# A minibinder at the surface of riboflavin kinase

A glutamate is the lone charged residue on the strands of this site in metazoan riboflavin kinase, set among glycine-rich and aromatic loops and short helical stretches. The binder is a 64-residue minibinder with three helices. All structures and binding outcomes described here are computational estimates, and none has been measured.

Target sequence: MKSLPYFCRGEVVRGFGRGSKELGIPTANFSEEVVDSFPSDISTGIYYGWASVGNGDVHKMVASIGWNPYYKNVKKSVETHIIHTFAGDFYGEILSIIIVGYIRPEKNFSSLDALIAAIQDDIEEAKKKLDLPEHQKLKEDNFFHTTTVTNIVNGH

Starting binder: PFTERDLRAPRDFLMERLRSGREIPIHLVYGVLDYMYSKAEGNPRLERKAYEITEEFKEAMRRR

Predicted starting complex, target first:
Amino acid sequence: MKSLPYFCRGEVVRGFGRGSKELGIPTANFSEEVVDSFPSDISTGIYYGWASVGNGDVHKMVASIGWNPYYKNVKKSVETHIIHTFAGDFYGEILSIIIVGYIRPEKNFSSLDALIAAIQDDIEEAKKKLDLPEHQKLKEDNFFHTTTVTNIVNGH
Amino acid sequence: PFTERDLRAPRDFLMERLRSGREIPIHLVYGVLDYMYSKAEGNPRLERKAYEITEEFKEAMRRR
């Protein structure tokens, strides 16, 4: 895809990701406006990349990009699962991601166990891909060091 | 205002998809569950109801 790697930053919105958390796979979601800005050549599917919250460390992540068919005017949604255990929620924090590569198309599932197994496979694939030297350099990209959660935000 | 009664539509939507026996898109599940929790945010009674519907869905998926 011509737009990868894709650099994206936005606030983690409240109320989203609770459903996926209850399924055992917590996700962080951008606002609809941020997702609407994604390049059109980034298709639906499962992606791997890097993520940070606020000024925190950079972690591996899996992103699921899909259409939410519950609503008549369907919009893309981006469900970002950061491969890291956080102490608490980070709603209102700034999520910074780099979408590095594509794993697979979306799948439909007949059981909860099949869904969880597929996501675990995606996590392992993401870990493997992100350990490649060409992808490790993006972990160190200045994008993650220039977040907007500086003292300047609080000093205005 | 959004009430417990308004949670019927998303609940019935999920359960009808399960009754049909068809495979379910993950973003449909995310969308419906996230909709319920988004509307329930800050209201403990609505959050409890959304949790109950989620558990009902998980149990129904387990039985397929």

Binder helix 2 places Y30 and D34 beside that glutamate, target E79, and H27 against target S64, I65 and G66. The preceding loop runs along target N108 to S110, while helix 3 meets target E22, L23, S111 and L112. Mutations always refer to the binder, and each variant is built on and compared with the current lead.

## Helix 2 and the loop before it

With R8->E, F13->Y, L28->E and D34->S, the predicted grip on the target is about the same as before, and the starting design remains the lead. Binder E28 loses target P69, S34 gives up hydrogen bonds to the backbone of target G17 and G19, and Y13 gains target P69. Position 8 has no steady contact either way. Gains and losses may offset one another.

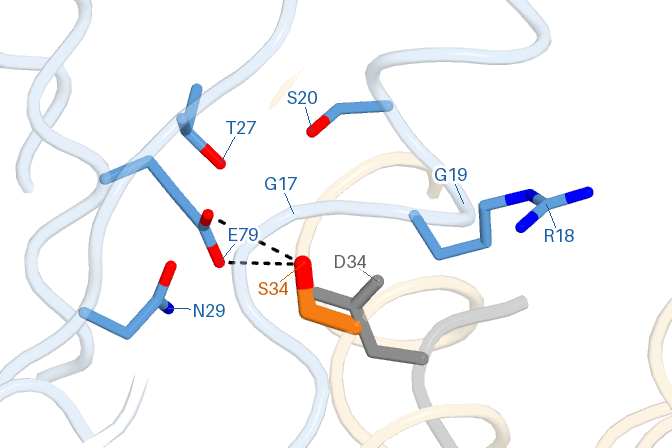
D34->S near target G17, G19 and E79, with the old side chain gray, the new one orange and target residues blue. Each close-up shows one of several predicted models, with close polar atoms joined by dashes; only those that persist from model to model count as bonds in the text.

Under E23->T, interaction with the target is expected to be essentially unaffected, and the lead stays. Binder E23 lies against target N108, F109 and S110, but the variant cannot be placed reliably, so contacts offer no explanation.

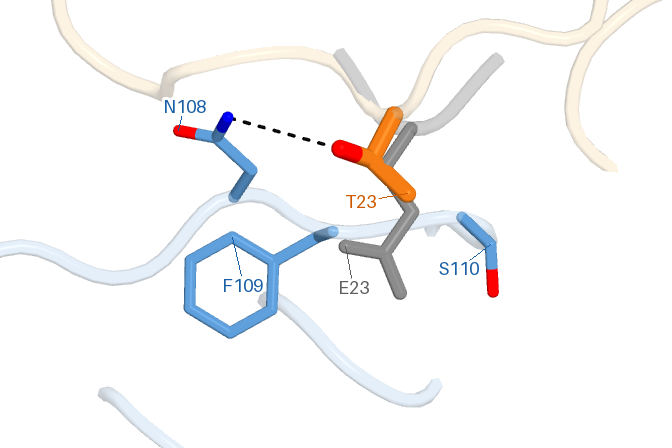
E23->T beside target N108, F109 and S110.

The predicted consequence of I24->F, P25->K, Y37->F and A40->T is greatly strengthened binding, and this variant becomes the lead. The mutated positions keep their partners: 24 bonds backbone to backbone with target F109, 25 rests on target N108, and 37 on target R18 and E22, while 40 stays unengaged. Elsewhere, binder I26 reaches target I119 and binder D34 bonds to the backbone of target R18. Helix 2 may be better seated, though no single mutation can be credited.

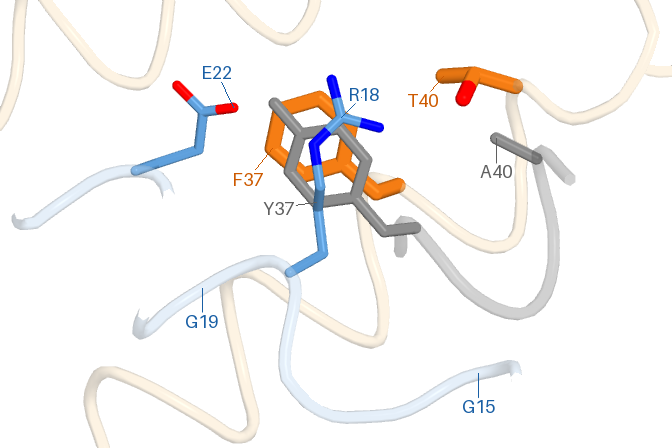
Y37->F and A40->T with target G15, R18, G19 and E22.

By the model's reckoning, the variant with F24->S, L28->P, G31->M and R62->V is a far weaker binder than the current lead. It has no dependable placement. Proline could disturb helix 2, and methionine could crowd target N68, Y70 and Y71, which binder G31 only grazes.

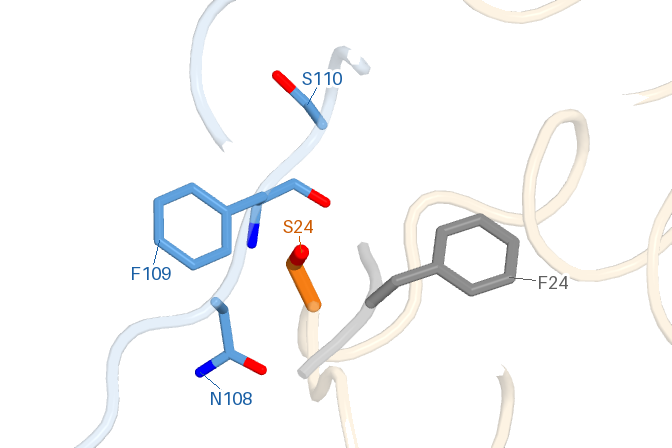
F24->S, laid onto the earlier design's pose, with target N108, F109 and S110.

Once L28->Y and E47->D are made, the binder is predicted to bind more loosely. Binder Y28 still meets target P69, and D47 keeps the salt bridge to target R18. Contacts lapse elsewhere, including binder K25 with target N108 and binder F37 with target E22, but others form, leaving the cause unclear.

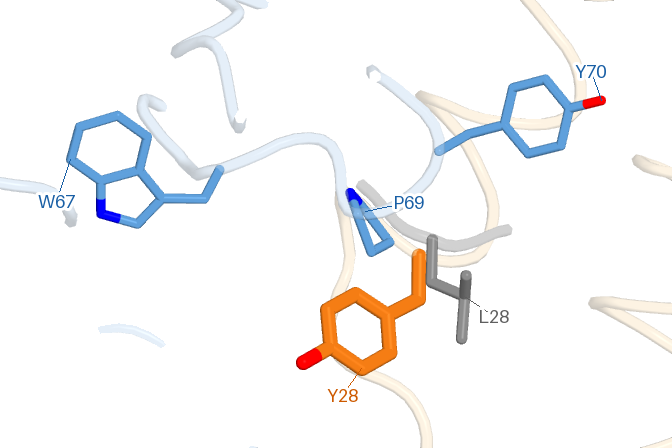
L28->Y near target W67, P69 and Y70.

## The inward face of helix 2

Under F13->I, F24->I, I26->S and V29->F, modelled affinity moves sharply downward. Binder S26 trades nonpolar contact with target L115 and I119 for a hydrogen bond to target E106 and contact with F109. Binder I13 adds target P69, I24 keeps its backbone bond, and F29 reaches target L23, L112 and L115. A polar residue may suit this hydrophobic patch poorly, or F29 may be too bulky.

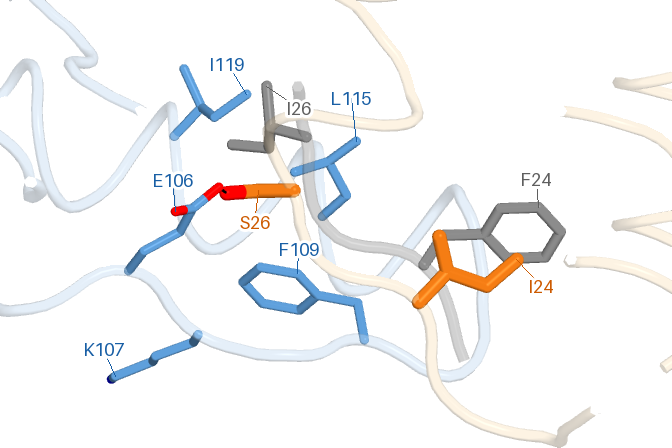
I26->S and F24->I with target E106, F109, L115 and I119.

The I26->V variant's computed grip is tighter than before, and it becomes the lead. Valine keeps target L115 and touches target F109 in place of I119, while binder R62 gains target L112. Being one carbon smaller but still branched and nonpolar, it may let the helix settle more comfortably.

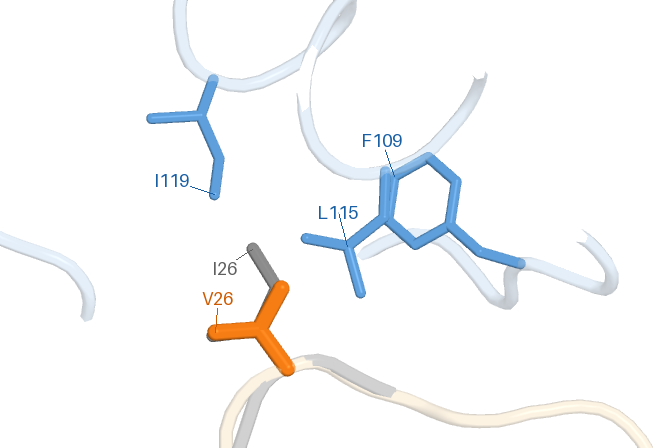
I26->V among target F109, L115 and I119.

Under G31->D, interaction is predicted to be strongly disfavoured. Binder G31 just brushes target N68 and Y70, and the aspartate variant has no trustworthy pose. Together with the earlier variant carrying methionine here, this suggests little room for a side chain.

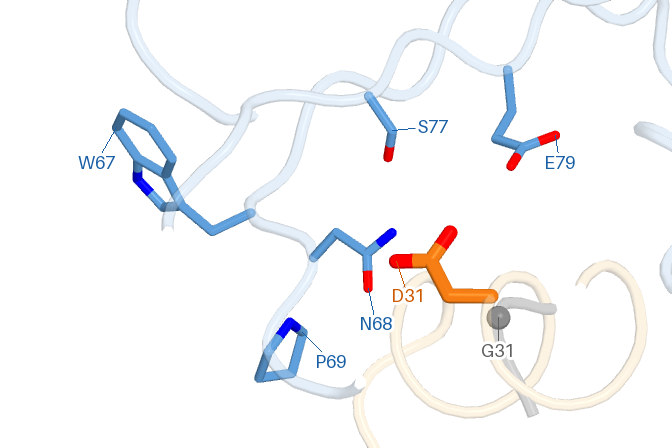
G31->D near target W67, N68, P69, S77 and E79.

The modelled consequence of Y30->F is greatly weakened binding. The ring stays against target S20, L23 and E79, leaves G19, and adds I25, T27 and I119, so wider contact does not mean a better fit. Only a hydroxyl is removed, which suggests that it suits the polar surroundings of target S20 and E79, although no specific hydrogen bond is evident.

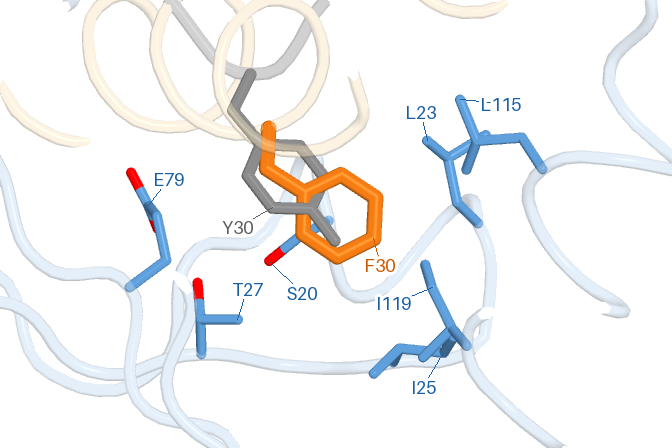
Y30->F among target S20, L23, I25, T27 and E79.

The variant with F24->I, V26->I, F37->Y and K39->R is, by the model's reckoning, a far weaker binder than the current lead. Binder I26 loses target F109, positions 24 and 37 keep their partners, and 39 has no steady contact. Binder H27 also stops packing against target S77. Undoing the favourable valine probably contributes, but may not explain the whole drop.

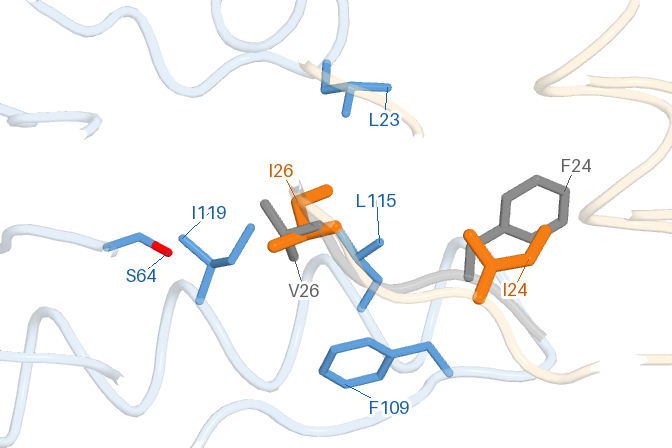
V26->I and F24->I with target F109, L115 and I119.

## Helix 3 and the target loop around F109

Once M61->G is made, the binder is expected to hold the target more loosely. Methionine lies against target F109, S111 and L112, whereas glycine only skims S111, L112 and D113. Binder E23 also loses its contacts with this loop. Removing the side chain plausibly leaves a useful surface uncovered, and glycine may destabilise helix 3.

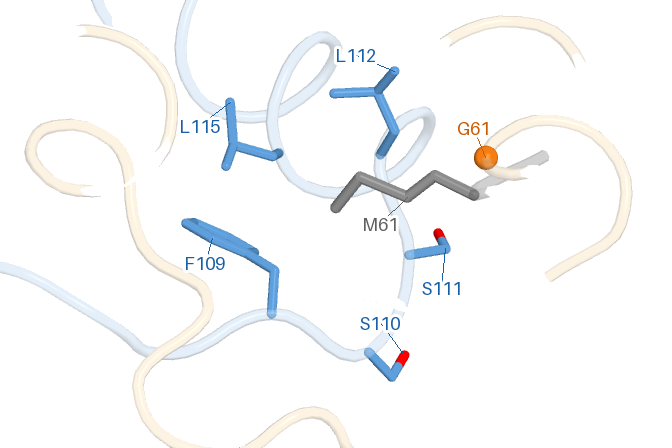
M61->G beside target F109, S111 and L112.

Under K25->Q, V26->L, S38->P and K58->R, predicted affinity falls steeply. Binder Q25 loses target E106, and L26 exchanges target F109 for I119. Binder R58 reproduces the lysine's contacts, including its bond to the backbone of target E22. Binder P38 newly meets target G15 and F16, but proline lacks the amide hydrogen that a helix uses and may distort helix 2.

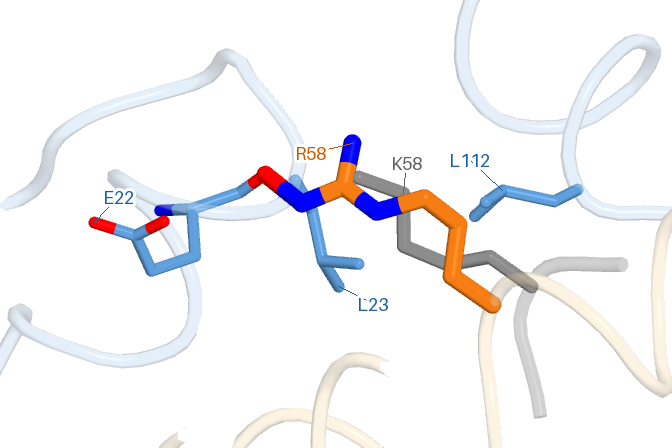
K58->R with target E22, L23 and L112.

With K25->S and M61->F, the computed grip is tighter than before, and both mutations pass into the lead. Binder F61 keeps the methionine's partners, adds target S110, and forms a backbone hydrogen bond with target L112. Binder S25 replaces the lysine's packing with a backbone hydrogen bond to target N108. A broad, rigid ring may cover the loop better, though either mutation could account for the gain.

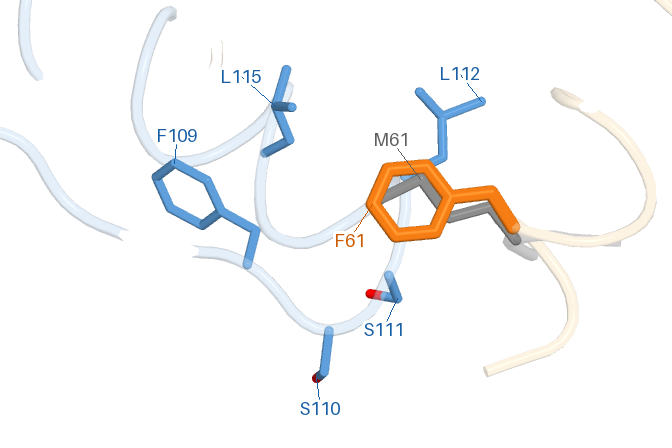
M61->F beside target F109, S110, S111 and L112.

Under P10->S, V26->I, L28->Q and F61->L, interaction is expected to be strongly disfavoured. Binder L61 retains only target L112, and Q28 scarcely reaches target P69. Binder S10 gains a hydrogen bond to target Y70, and I26 adds target S64. Reduced nonpolar coverage and the return of isoleucine are both plausible causes.

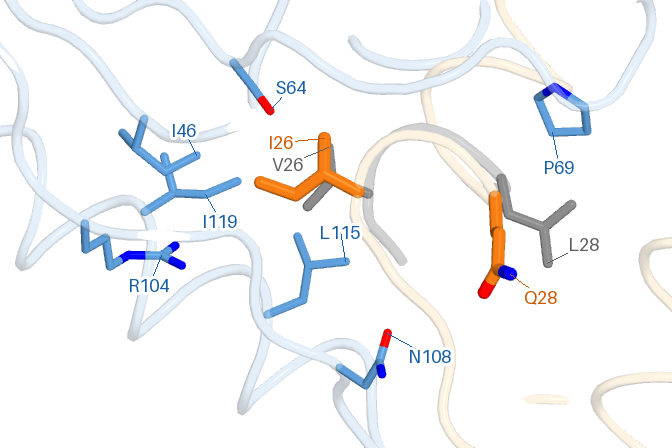
V26->I and L28->Q with target S64, P69, N108, L115 and I119.

The predicted consequence of E41->D and F61->H is much weaker binding. The shorter binder D41 loses the salt bridge to target R14. Binder H61 bonds to the backbone of target L112 and D113 but leaves F109 and S110. These polar contacts may be a poor substitute for phenylalanine's packing, although the lost salt bridge could also matter.

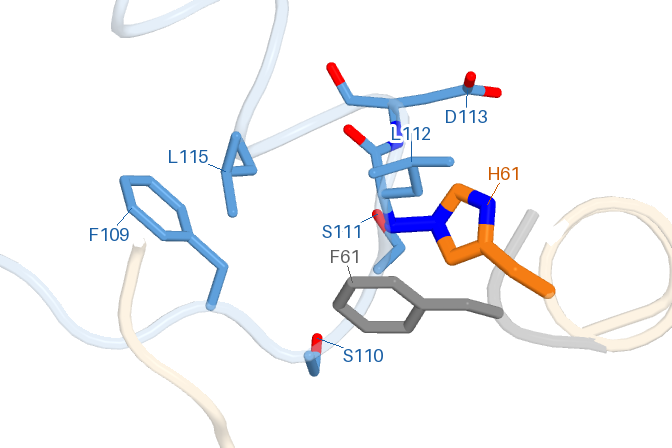
F61->H near target F109, S111, L112 and D113.

## The target strands and their rim

By the model's reckoning, F13->Y, V26->T, L28->E and Y30->W give a far weaker binder than the current lead. Binder T26 loses target L115, E28 loses target P69, and W30 leaves target G19 for I25 and I119. Because Y13 and E28 appear in an earlier neutral variant, suspicion falls more on the polar threonine and the larger tryptophan.

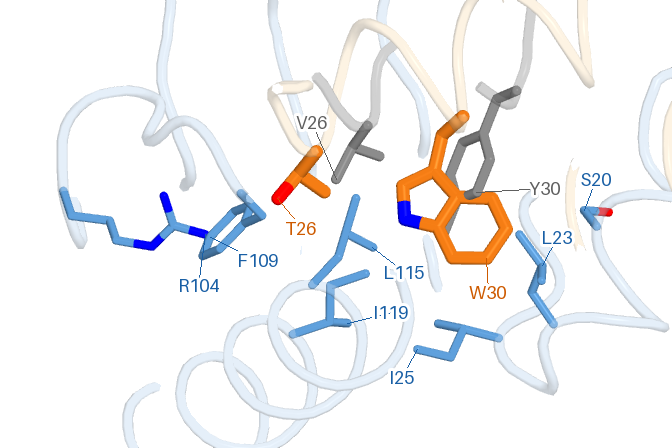
Y30->W and V26->T with target S20, I25, L115 and I119.

Once P10->E, H27->R, E41->R and Y51->R are introduced, the binder is predicted to bind more loosely. Binder R27 keeps hydrogen bonds to target S64 and S77 and gains salt bridges with E79 and E106, but loses the bond to the G66 backbone. Binder E10 bonds to target Y70. Meanwhile, binder R41 and R51 bring positive charge close to target R14 and R18, respectively. That repulsion may outweigh the new pairings, and the effect of R27 alone is unknown.

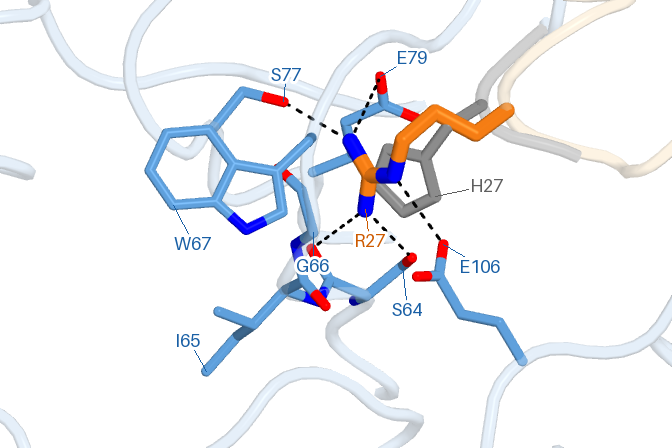
H27->R among target S64, G66, S77, E79 and E106.

## The whole interface

The best design overall is the K25->S, M61->F variant, with predicted binding far stronger than at the start. Relative to the starting binder, it carries I24->F, P25->S, I26->V, Y37->F, A40->T and M61->F.

Final binder: PFTERDLRAPRDFLMERLRSGREFSVHLVYGVLDYMFSKTEGNPRLERKAYEITEEFKEAFRRR

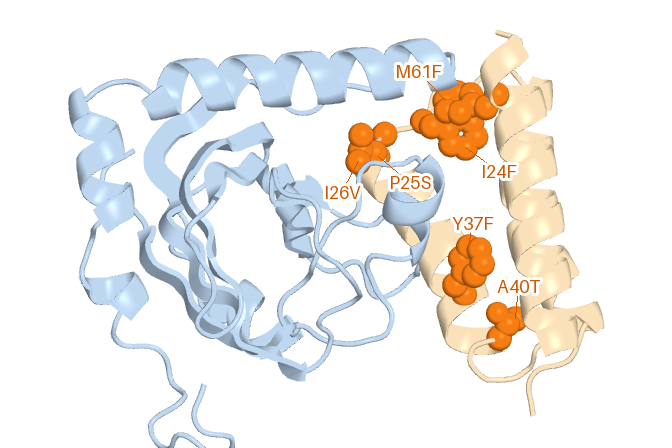
The final complex, with the target pale blue, the binder pale orange and side chains that differ from the start as orange spheres.

The clearest preferences come from single mutations. The predictions favour a compact nonpolar valine at binder position 26, against target L115 and its neighbours, and tyrosine at 30, beside target S20 and E79. They also favour glycine at 31, where helix 2 passes the target loop, and a substantial side chain at 61, over target F109 to L112. Phenylalanine appears to serve best there, on the evidence of its pairing with binder S25.

Other features are present in the best design but are not tested in isolation. Binder H27 hydrogen-bonds to the target strands, positions 24 and 25 make backbone bonds to target F109 and N108, F37 lies on target R18 and E22, and E41 pairs with target R14.

The predictions argue against removing the hydroxyl at binder position 30, placing aspartate at 31 or stripping the side chain from 61. With less certainty, they also discourage polar or larger residues at 26, new prolines in helix 2, and positive charges facing target R14 and R18.